Nanobody substitutions at a site on human TLR5

This site on human Toll-like receptor 5 (TLR5) poses a problem of mixed chemistry. Acidic and basic side chains lie among aromatic and aliphatic ones, mostly on helices and loops, so a binder has to cover nonpolar surface while satisfying the charged groups beside it. The binder here is a nanobody. All structures are predictions, and every outcome is inferred from them, with nothing measured.

Target sequence: YKYDAYLCFSSKDFTWVQNALLKHLDTQYSDQNRFNLCFEERDFVPGENRIANIQDAIWNSRKIVCLVSRHFLRDGWCLEAFSYAQGRCLSDLNSALIMVVVGSLSQYQLMKHQSIRGFVQKQQYLRWPEDLQDVGWFLHKLSQQI

Starting nanobody: EVQLVESGGGLVQPGGSLRLSCAASGFTFSDYAMGWFRQAPGQEREFVALITWSGGSTDYSDSAKGRFTISRDNAKNTVYLQMNSLKPEDTGVYFCAAVEYIYDSSGTYDYWGQGTQVTVSS

Co-folded model of the target and the binder:
């Protein structure tokens, strides 16, 4: 695989993704970090079809991390990427798709979205912590799943 | 349009108390963590207090611990800072701020108010 993980997120969440995740996980942000990550704002080829870039990122990455926020759920491209990544997981014996819930989204609110419903019903997701004291633990747990 | 409007600042004697309020509009208040910051003239803006979107967790600067209490009322779209045992060092402009997802207490906030002046002097 070209990447350890593709991070799929709404562009409205980029500032949070950069400061919360990329600075601590991505090798291009620090050589002390563990993972070679892919994300749209840095790694997509300008001028190419967006769906082709998404598909290439999914197939060239060992893991797909979907950062499910309210902005993610309102973005048709993010939902398409989630559905496409699930298709890859069905063709791969190992689960490649990691779902992370971000923000004040309840299980009831998440269940309203067909694309993610299977993961929500099985409680197959991590949740970004509300309490700042738990951020270090979360980053460790996410790193273990990648 | 997002608006954060602070109120309750003023002049108070050392040892006195003030309660700041911040009225929020233009976004779903219960989805945001809220913070208070302060800035003295010629100084950088500094973190004072933070409350998470549910109100279930709070954080304070070392100078605020034990003297200040942050709270929120999601029904009124308002966050409060109760300031007790005020000192001259607490003088400054107090800003309300909002962020959807916290990664640290002093990090980047999405929205800021205009500020309210607090002056602690005899």

Residues are numbered sequentially along each chain, without an antibody numbering scheme. Each candidate is a substituted nanobody, made from and compared with the parent, the best design so far.

The first candidate combines Thr52→Ser in CDR2 with Tyr101→Trp in CDR3, and is expected to hurt binding. Like threonine, Ser52 lies against the target's Glu130 and hydrogen-bonds to it. Trp101 still touches TLR5's Trp16 and Val102, but loses tyrosine's hydrogen bond to Asp13 and its contact with Ser69 and Gly103. The bulkier indole may fit poorly here. The parent stays.

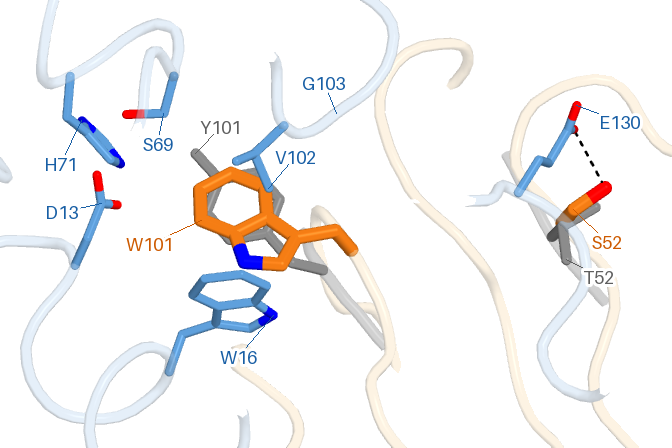
Tyr101→Trp and Thr52→Ser, with old side chains gray, new ones orange, and target residues including Asp13, Trp16, Val102 and Glu130 blue. Dashes in these pictures mark polar contacts in a single prediction; the discussion ignores those that don't recur across predictions.

Pairing Thr52→Ser with Ser105→Glu in CDR3 is expected to help, and both enter the parent. Ser52 keeps its hold on the target's Glu130, position 105 only grazes the target's Leu132 before and after, and the binder's Tyr103 gains a hydrogen bond to TLR5's Asn19. That bond also appears in the previous candidate, so the contacts leave the gain unexplained.

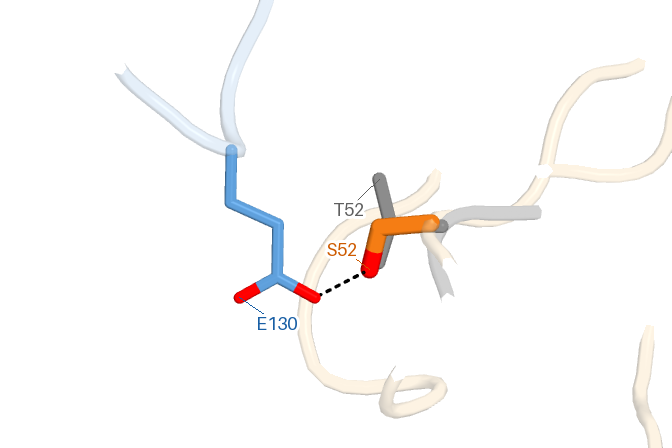
Thr52→Ser beside the target's Glu130.

Glu100→Ser and Glu105→Ser, both in CDR3, are expected to hurt badly. Although close to the target's like-charged Asp13, Glu100 forms a salt bridge with its Arg70 and a hydrogen bond with its His71. The short, neutral serine makes no lasting contact. Losing these polar partners probably contributes, though the change at 105 may share the blame.

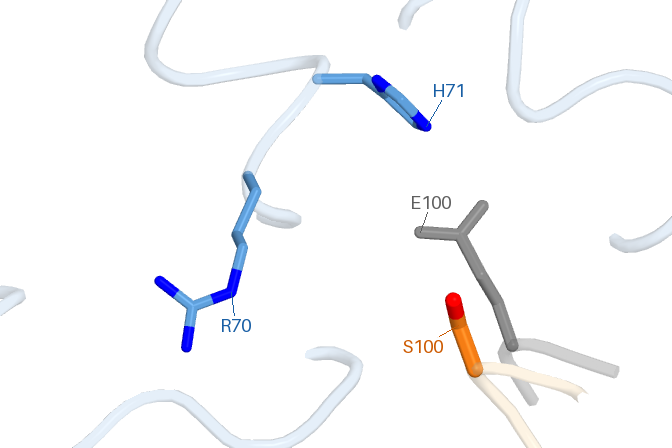
Glu100→Ser with the target's Arg70 and His71.

The next candidate carries Ala98→Arg at the base of CDR3 along with Glu105→Ser, a pair expected to hurt greatly. Neither residue at 98 steadily touches TLR5, and position 105 remains peripheral, so the contacts offer no explanation. A long, charged side chain might disturb the footing of the loop.

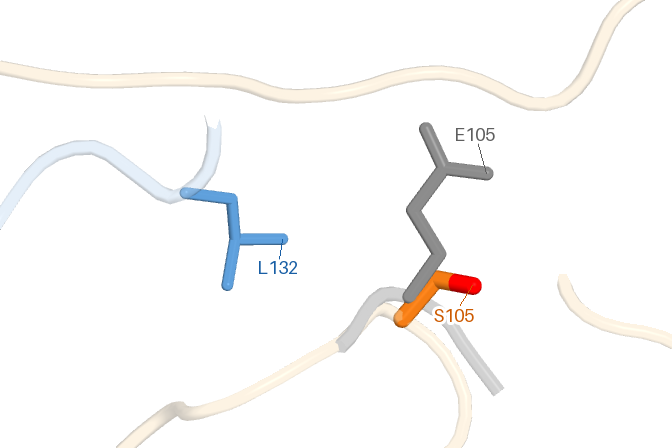
Glu105→Ser near the target's Leu132.

Ile102→Arg in CDR3, again with Glu105→Ser, is expected to hurt. Arginine preserves both the backbone hydrogen bond to the target's Trp128 and the contact with its Leu132, while the binder's Tyr103 loses its bond to Asn19. Isoleucine may be the better neighbor for a nonpolar leucine, but the two substitutions cannot be separated.

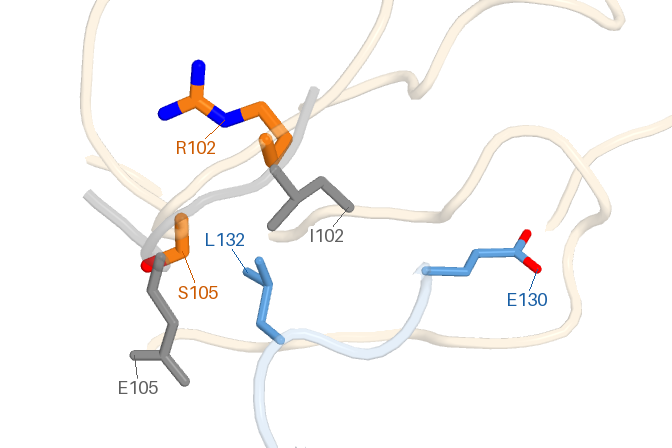
Ile102→Arg and Glu105→Ser with the target's Glu130 and Leu132.

On its own, Ala33→His in CDR1 is expected to help, and it joins Ser52 and Glu105 in the parent. Alanine has no stable contact, whereas the histidine ring rests against the target's Glu130. Elsewhere, the binder's Glu100 is no longer close to the target's Asp13, though it also gives up its bond to His71. The larger side chain plausibly fills unused space at the interface.

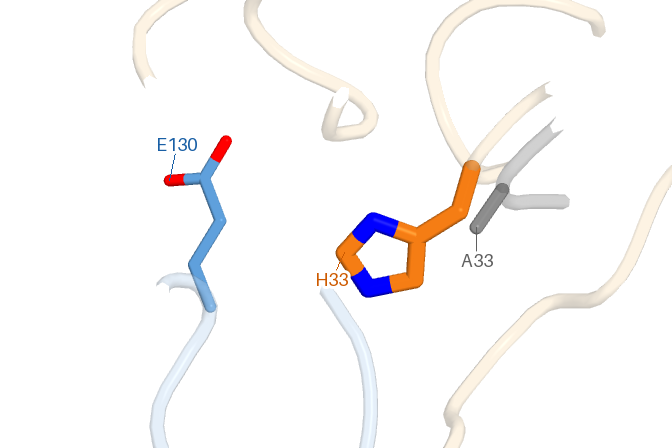
Ala33→His beside the target's Glu130.

Little change is expected from combining Trp53→Tyr in CDR2 with Tyr101→Ile and Thr108→Tyr in CDR3, and the parent stands. Tyr53 covers the target's Ser104 and Glu130 as tryptophan does. Ile101 retains TLR5's Trp16 and Val102 but lets go of Asp13, Ser69 and Gly103, while Tyr108 settles against the target's Thr15, which threonine only skims. Gains may offset losses, and the Asp13 hydrogen bond appears dispensable in this combination.

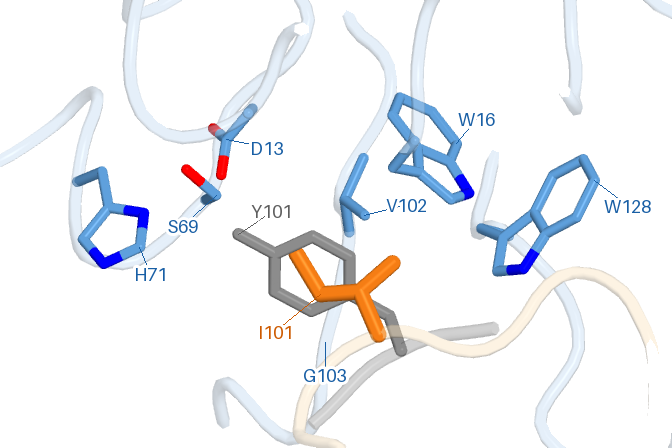
Tyr101→Ile among target residues including Asp13, Trp16, Ser69 and Val102.

Together, His33→Ala, Ser57→Arg in CDR2 and Glu105→Ser are expected to hurt severely. Arg57 replaces serine's hydrogen bond to the target's Asp131 with a salt bridge and leans on the adjacent Glu130. However, Glu130 loses both the binder's ring at 33 and a backbone hydrogen bond with the binder's Ser54. Arginine may crowd this acidic loop despite its complementary charge.

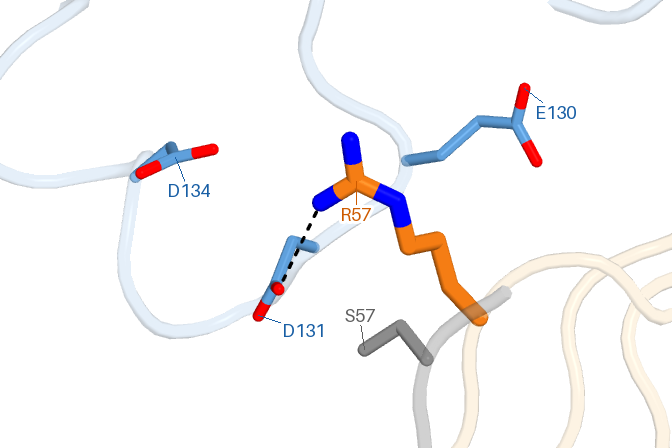
Ser57→Arg with the target's Glu130, Asp131 and Asp134.

With Ser57→Thr accompanying His33→Ala and Glu105→Ser, the substitutions are expected to hurt, so the parent is kept. Thr57 touches the target's Asp131 without serine's hydrogen bond, and the ring contact at 33 is again missing. This candidate differs from the previous one only at 57, so its milder setback suggests that threonine is better tolerated there than arginine.

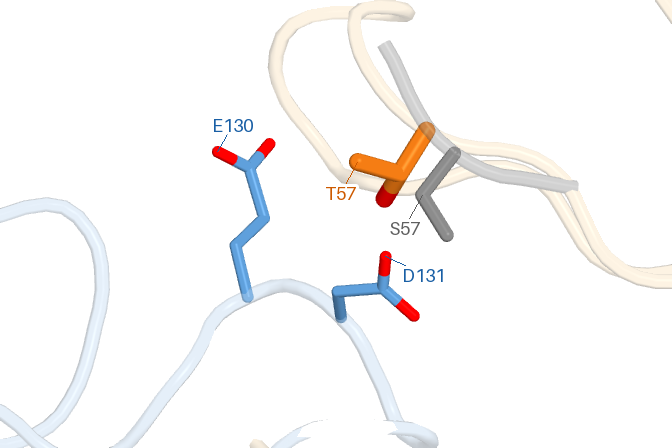
Ser57→Thr with the target's Glu130 and Asp131.

A candidate with His33→Tyr, Trp53→Tyr and, in CDR3, Ser106→Thr is expected to help slightly, and it becomes the parent. Tyr33 keeps a ring against the target's Glu130 and adds a hydrogen bond to that residue's backbone. Tyr53 preserves contact with TLR5's Ser104 and Glu130, and position 106 has no steady partner either way. Tyrosine's longer reach at 33 is a plausible source of the gain, though it is not tested alone.

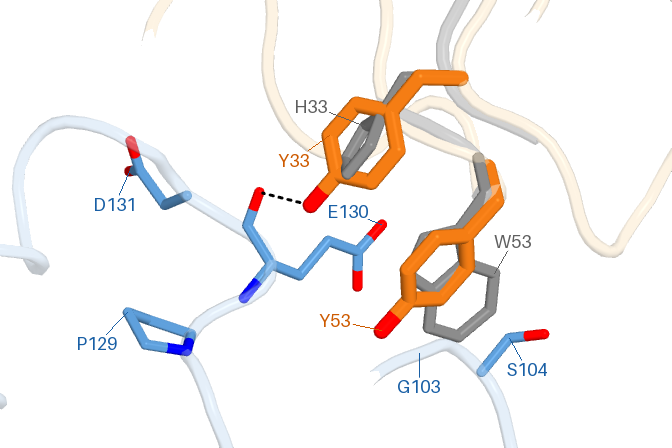
Trp53→Tyr and His33→Tyr with target residues including Ser104, Pro129 and Glu130.

Tyr53→Trp with Thr106→Glu is expected to make little difference, and neither is retained. The larger ring adds the target's Gly103 to its contacts with Ser104 and Glu130. Glu106, like threonine, finds no regular partner on TLR5.

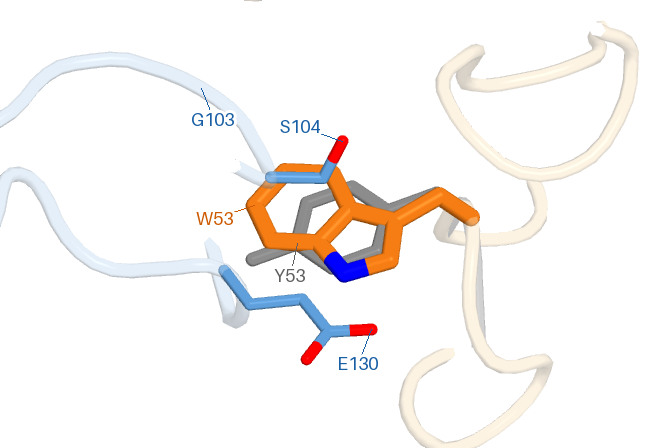
Tyr53→Trp with the target's Gly103, Ser104 and Glu130.

Made alone, Thr106→Glu is expected to hurt. Position 106 still has no steady contact, but the binder's Ser54 and Ser57 lose their hydrogen bonds to the target's Glu130 and Asp131, while CDR3 gains contacts with the target's His71 and Thr15. The added charge may shift how the nanobody sits. Comparison with the previous candidate suggests that Trp53 can cushion this cost.

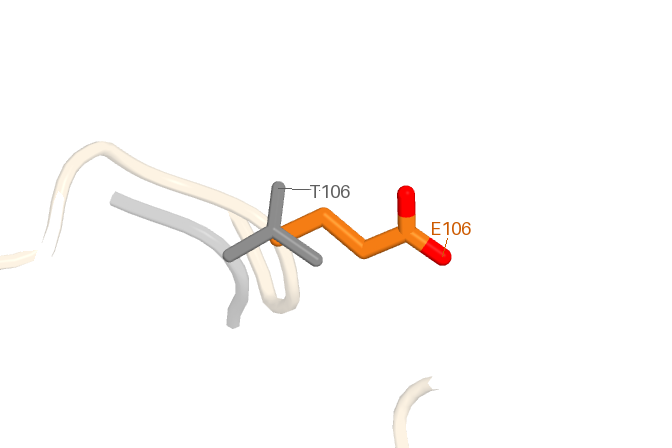
Thr106→Glu, with no target residue near enough to be drawn.

Predicted binding stays about level with Tyr53→Trp, Asp59→Leu in CDR2 and Glu105→Ala, leaving the parent in place. Trp53 again reaches the target's Gly103, and positions 59 and 105 remain at the fringe. The binder's Tyr33 gains contacts with TLR5's Pro129 and Leu132, and its Tyr103 bonds to TLR5's His24, without net benefit. Glutamate at 105 therefore seems replaceable, at least in this combination.

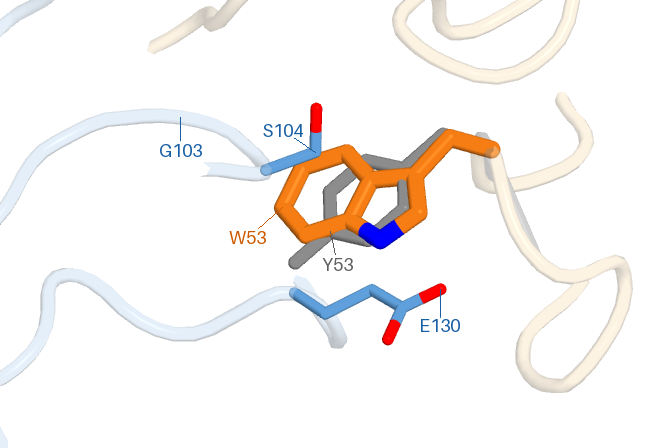
Tyr53→Trp beside Gly103, Ser104 and Glu130 of the target.

The single substitution Glu100→Tyr is expected to hurt. Tyrosine lies against the target's Arg70 and Gly103 and hydrogen-bonds to the backbone of its Ser104. In exchange, Arg70 loses its salt bridges with both Glu100 and Asp31 of the binder. As with serine at this position, the likely cost is the missing negative charge.

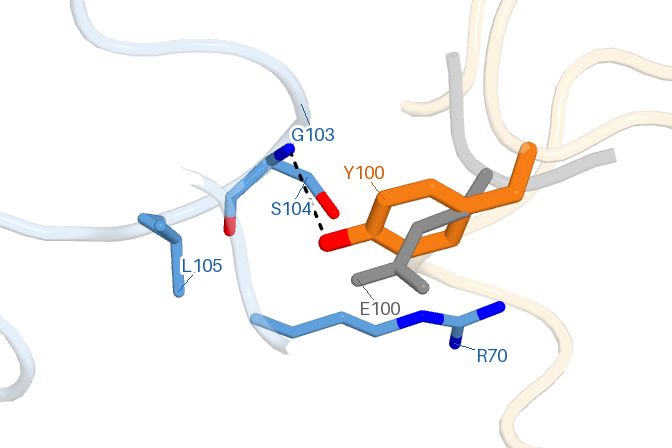
Glu100→Tyr with the target's Arg70, Gly103, Ser104 and Leu105.

The best design overall is the last parent, which differs from the start by Ala33→Tyr, Thr52→Ser, Trp53→Tyr, Ser105→Glu and Ser106→Thr. Together these are expected to help greatly, and the interface is predicted with confidence.

Final nanobody: EVQLVESGGGLVQPGGSLRLSCAASGFTFSDYYMGWFRQAPGQEREFVALISYSGGSTDYSDSAKGRFTISRDNAKNTVYLQMNSLKPEDTGVYFCAAVEYIYDETGTYDYWGQGTQVTVSS

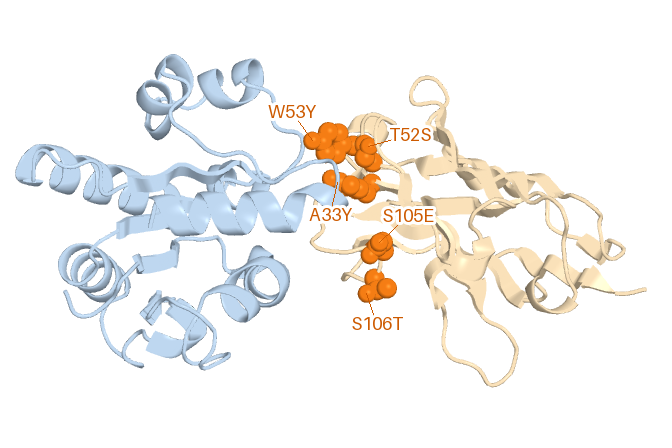
The final complex, with TLR5 pale blue, the nanobody pale orange, and side chains that differ from the start as orange spheres.

The predictions favor a binder that surrounds TLR5's Glu130 and Asp131 with neutral rings and hydrogen-bond donors: an aromatic residue at 33, tyrosine or tryptophan at 53, and small hydroxyl side chains at 52, 54 and 57. Opposite the target's Arg70 they favor an acid at 100, supported by the binder's Asp31. In CDR3, Tyr101 covers the target patch around Trp16 and Val102, Ile102 meets Trp128 and Leu132, and Tyr103 rests on Asn19 and Ala20.

They disfavor serine or tyrosine at 100, and glutamate at 106 alongside Tyr53. Arginine at 57, 98 or 102, tryptophan at 101 and a return to serine at 105 also look best avoided, although these, like Ser100, appear only together with other substitutions.